Biochemist: We start with a nanobody against the nascent polypeptide-associated complex protein of an unclassified Candidatus Micrarchaeota.

The target, possibly one domain of the protein: MFGKIDPKQMASMMKQMGIKTDEIDAARVVIEKSDGSKIVVENPQVQAIDMRGQKSFQVSGDSHDEAAGEGALSKGEKSDAEIIMEECNCTLQEAEAALEKTKGDLAEAILSLKGD

The starting binder: QWQLVESGGGLVQAGGSLRLSCTASGFTSPILVMGWYRQTAGNEREWVAAMAPGGYTKYADSVKGRFTISRDNAKNTVYLQMNSLKPEDTAVYYCAAYTFGRSRSQPFEGYWGQGTPVTVSS

Numbering is sequential along each chain rather than by an antibody scheme. How does the binder sit?

Structural biologist: Every structure and outcome here is computed, with no binding measurements involved. The binder's Y37, W47, A50 and Y98 gather around target M13, in a methionine-rich helix. In CDR3, F100 lies on the target's strands and R104 pairs with target E23 and D25. Binder G110 and W112 make backbone hydrogen bonds to I5 and G3 near the target's N-terminus.

Biochemist: The first mutation is S29R in CDR1, where the serine has no stable contact with the target. What happens?

Structural biologist: The prediction hardly moves. The arginine finds no lasting partner either, so the starting design remains our reference, the best so far, on which each step is built.

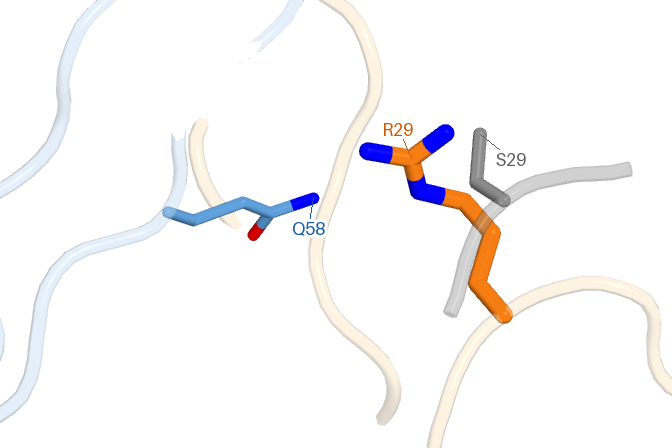
S29R near target Q58, with the old side chain gray, the new one orange and target residues blue. In every panel, a dashed line is a polar contact in that particular model; the text follows the consensus of the predictions, so the two can differ.

Biochemist: Binder F100 rests against target Q47, I49 and Q58. What about F100L?

Structural biologist: It is favored by the calculation and becomes the reference. Leucine keeps those partners, while binder V33 gains contact with target M14 and M17, and binder F108 with target I19. A smaller hydrophobic side chain may let the surrounding surfaces settle closer.

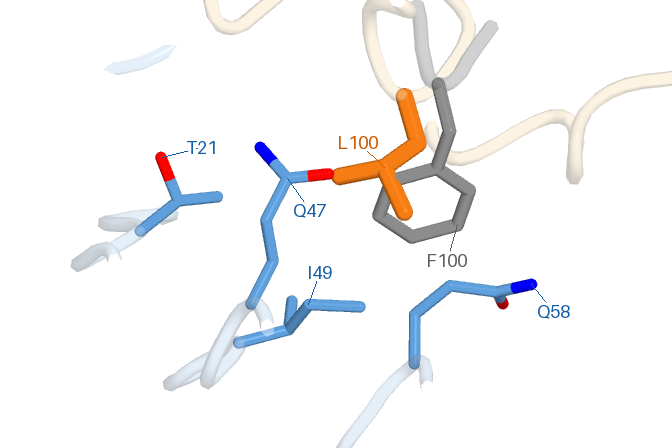
F100L among target T21, Q47, I49 and Q58.

Biochemist: In CDR1, P30 leans on target Q58. How does P30Q fare?

Structural biologist: About the same, so it isn't carried forward. Glutamine only grazes target I49 and Q58, which suggests the proline ring is not indispensable.

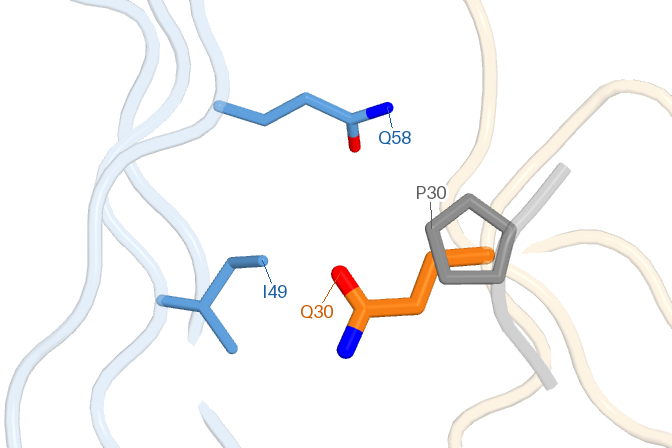
P30Q beside target I49 and Q58.

Biochemist: Y98 in CDR3 nestles among target I5, M10, M13 and M14. What does Y98R do?

Structural biologist: It is expected to hurt. The variant cannot be placed reliably, so there are no new contacts to describe. Burying a charge is costly, and that is a plausible problem among these nonpolar side chains.

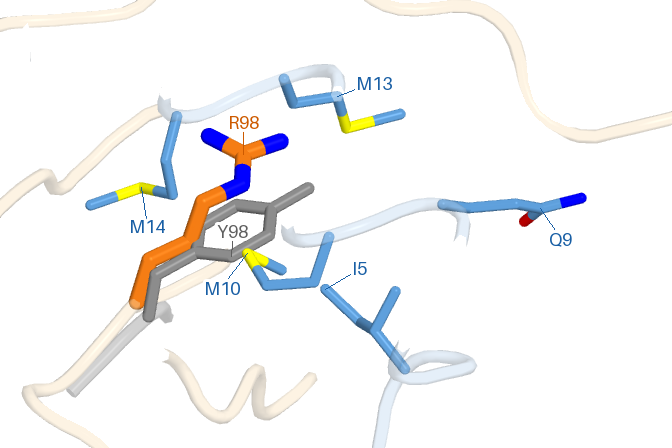
Y98R with target I5, Q9, M10, M13 and M14.

Biochemist: And L100Q, where the binder's leucine covers target Q47, I49 and Q58?

Structural biologist: That gives a far poorer predicted binder, with no trustworthy arrangement of the complex. Glutamine is near leucine in size, but its polar amide probably makes a poor cover for target I49.

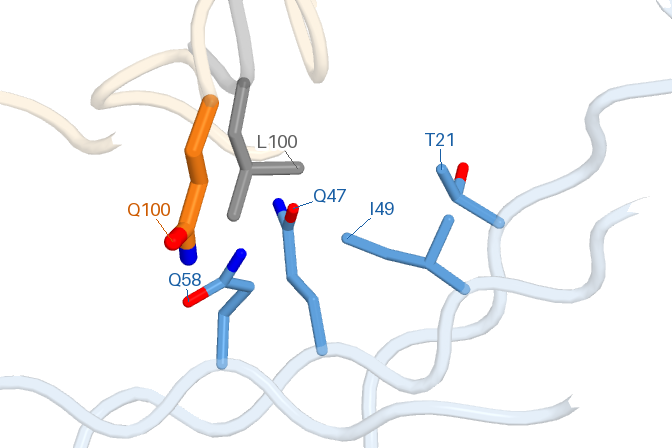
L100Q with target T21, Q47, I49 and Q58.

Biochemist: G54 in CDR2 has no consistent partner on the target. What comes of G54D?

Structural biologist: It is expected to help, and the reference now carries it alongside F100L. The aspartate forms a salt bridge with R52 in a target loop, the likely source of the gain. Elsewhere, binder L32 picks up target I49, and binder R104 hydrogen-bonds to the backbone of target E23.

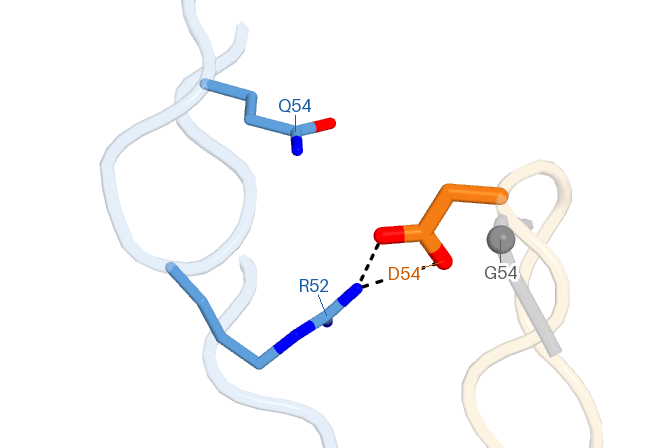
G54D near target R52 and Q54.

Biochemist: Nearby in CDR2, Y56 lies against target M17 and R52. How about Y56H?

Structural biologist: The calculation disfavors it. Histidine touches the same pair, but binder A50 loses target M17, binder W112 loses target Q9, and that new hydrogen bond from binder R104 disappears. The smaller, more polar ring may support this part of the interface less well.

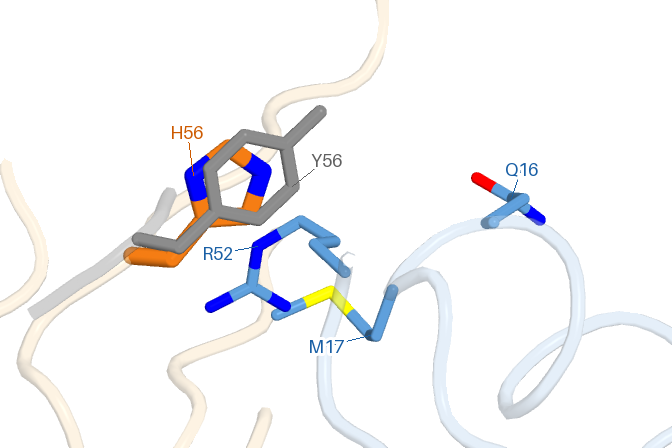
Y56H beside target Q16, M17 and R52.

Biochemist: P107 in CDR3 just brushes target T21. What is the effect of P107Y?

Structural biologist: The result is a poorer predicted binder. Tyrosine merely skims target T21, E23 and Q47. Meanwhile, binder L32 leaves target I49, and binder G101 and R104 lose hydrogen bonds to target Q47 and E23. Proline restricts the backbone, so it may hold CDR3 in shape despite touching so little.

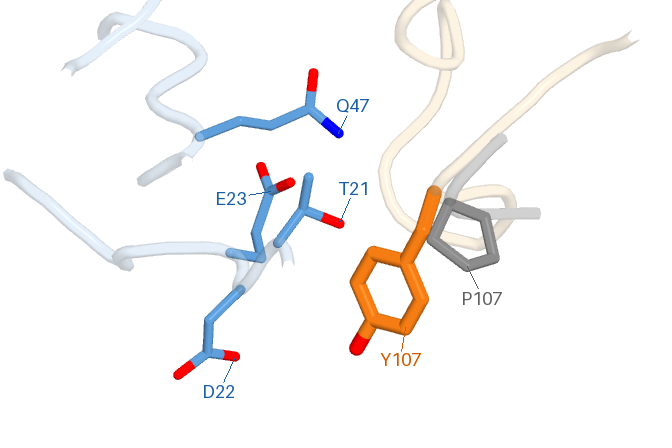
P107Y near target T21, D22, E23 and Q47.

Biochemist: L32 in CDR1 meets I19 and I49 on the target's strands. What about L32Y?

Structural biologist: It is strongly disfavored by the calculation. Tyrosine retains only target I49. Binder L100 comes away from target T21 and Q47, and binder V33 from target M13, although binder R104 gains a salt bridge to target E23. The ring seems too bulky, disturbing its neighbors' fit.

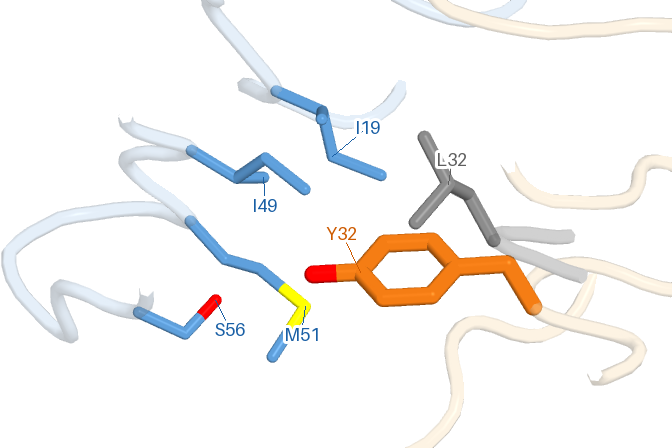
L32Y among target I19, I49, M51 and S56.

Biochemist: A52 in CDR2 makes glancing contact with target M17 and R52. How does A52Y compare?

Structural biologist: It is expected to hurt a great deal. No dependable binding geometry emerges, so the cause is uncertain, but there may be no room for a ring. Light contact need not mean empty space.

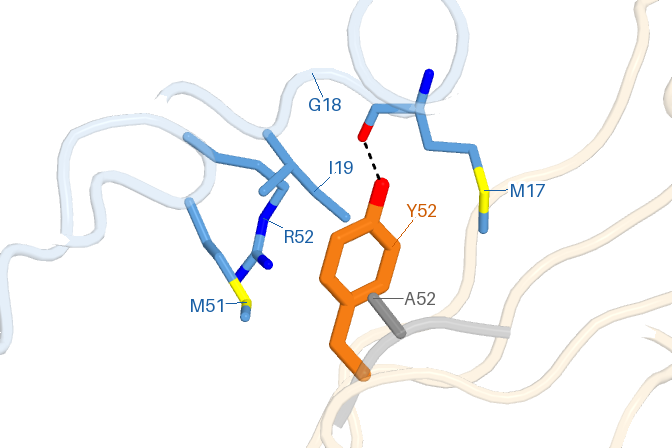
A52Y with target M17, G18, I19, M51 and R52.

Biochemist: Binder R104 lies along target E23, hydrogen-bonds to it, and forms a salt bridge with target D25. What happens with R104F?

Structural biologist: This variant is a poorer predicted binder. Phenylalanine spreads over target E23, Q45, V46 and Q47, but those polar links vanish. Binder L32, L100 and G101 also lose their respective contacts with target I49, T21 and Q47. Added packing apparently cannot replace a positive charge beside this acidic patch.

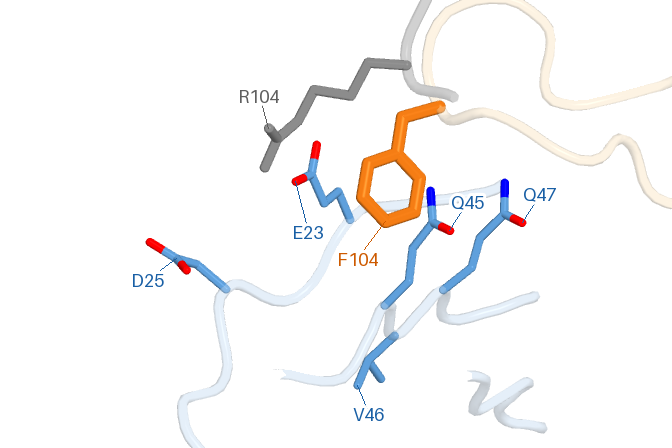
R104F with target E23, D25, Q45, V46 and Q47.

Biochemist: This step puts S29R into the current reference, whose serine still has no regular target contact. What is the verdict?

Structural biologist: This time it makes a better predicted binder and is kept in the new reference. The arginine hydrogen-bonds to target Q47, and binder Y37 gains a hydrogen bond to target Q9. Since the first step, F100L and G54D have arrived. Binder position 100 also touches target Q47, so leucine may have opened access, though neither change is isolated as the cause.

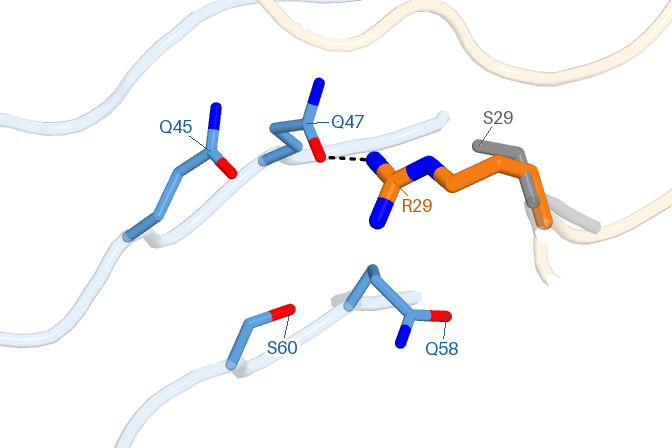
S29R near target Q45, Q47, Q58 and S60.

Biochemist: The binder's K58, in CDR2, rests on target M17. And K58R?

Structural biologist: The calculation is essentially indifferent, so lysine stays. Arginine keeps that contact and adds a hydrogen bond to the backbone of target Q16, which may be worth little more than the bond to water it replaces.

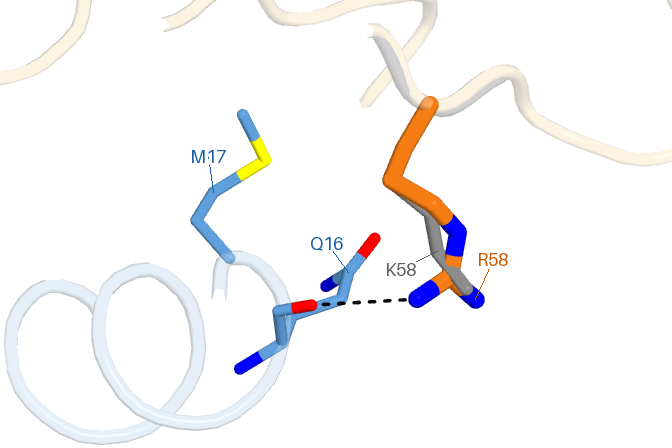
K58R beside target Q16 and M17.

Biochemist: Binder L100 now contacts target T21, Q47, I49 and Q58. What does L100N do?

Structural biologist: It is heavily disfavored by the calculation. Asparagine hydrogen-bonds to target Q47 and Q58 and still touches I49, but loses T21. Binder Y37 and P53 also part from target Q9 and M51. Together with L100Q, this suggests the site needs nonpolar packing, even with polar partners within reach.

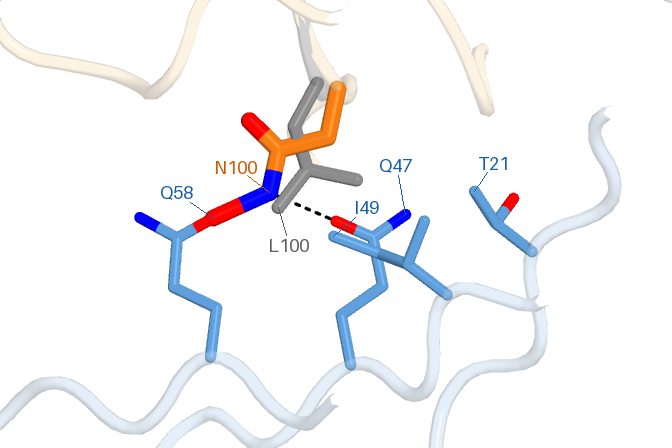
L100N among target T21, Q47, I49 and Q58.

Biochemist: What about P30S, with the binder's proline still against target Q58?

Structural biologist: That is expected to hurt, although serine forms a hydrogen bond to target Q58. The contacts don't explain why serine is penalized when glutamine, in an earlier reference, is tolerated.

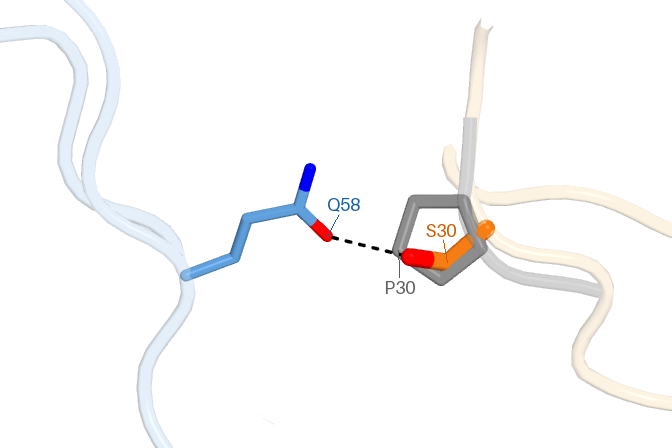
P30S next to target Q58.

Biochemist: Y98F removes the hydroxyl from the binder ring that meets target I5, M10, M13 and M14. Does it matter?

Structural biologist: The two come out roughly level, and the reference keeps tyrosine. Phenylalanine holds the same partners, though binder Y37 loses its hold on target Q9. Taken with Y98R, this points to the hydrophobic ring as the useful part.

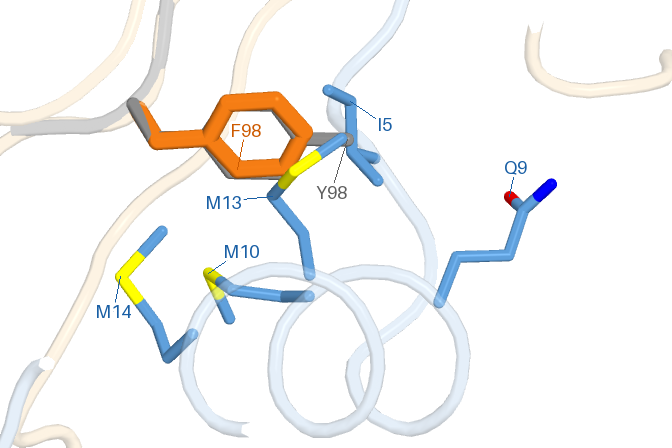
Y98F among target I5, Q9, M10, M13 and M14.

Biochemist: R102 in CDR3 hydrogen-bonds through its backbone to target Q45. How does R102Y fare?

Structural biologist: No real change is predicted, and it isn't adopted. The bond persists, presumably because it needs no particular side chain. Binder E109 gains a salt bridge to target K4 without evident net benefit.

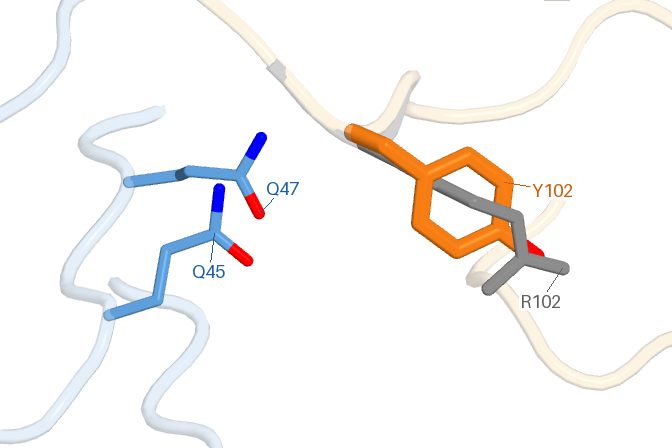
R102Y near target Q45 and Q47.

Biochemist: Binder R104 currently touches target E23 and pairs with target D25. What about R104P?

Structural biologist: The calculation disfavors it. Proline still meets target E23, but the salt bridge goes, as does binder Y37's hydrogen bond to target Q9. Proline could strain the loop, yet the missing charge would account for R104F as well.

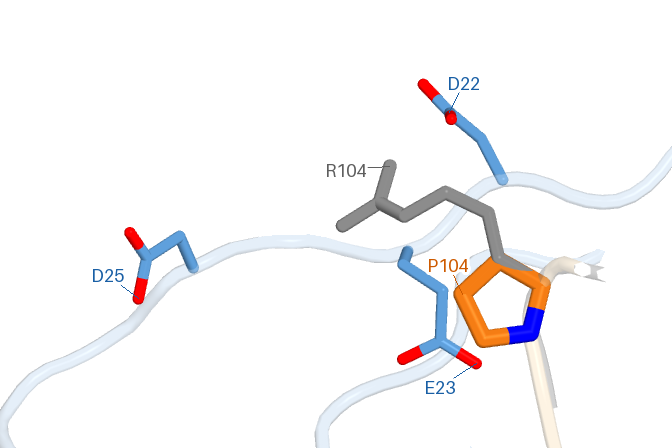
R104P beside target D22, E23 and D25.

Biochemist: Which design is best overall?

Structural biologist: The one carrying S29R, G54D and F100L. It is a far better predicted binder than the start, and its interface is modelled with confidence.

Its sequence: QWQLVESGGGLVQAGGSLRLSCTASGFTRPILVMGWYRQTAGNEREWVAAMAPDGYTKYADSVKGRFTISRDNAKNTVYLQMNSLKPEDTAVYYCAAYTLGRSRSQPFEGYWGQGTPVTVSS

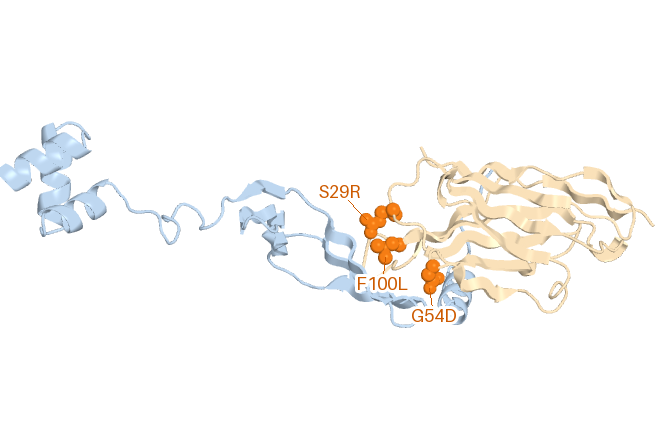
The final complex, with the target pale blue, the binder pale orange and the side chains from S29R, G54D and F100L as orange spheres.

Biochemist: So what does this target want from a binder?

Structural biologist: The predictions favor a closely fitted hydrophobic center. That means an aromatic ring, tyrosine or phenylalanine, at binder position 98 against the methionine-rich helix, and leucines at 32 and 100 against the strands. Around that center, they favor binder D54 facing target R52, binder R104 facing target D25, and binder R29 where it can reach target Q47. They also prefer keeping the binder's small A52, aromatic Y56 and rigid P107, while its positions 58 and 102 tolerate the substitutions tried.

The binder changes they argue against are polar amides at 100, arginine at 98, bulky rings at 32 or 52, serine at 30, and loss of the positive charge at 104. An extra hydrogen bond alone is no assurance of better predicted binding, especially when it costs hydrophobic packing.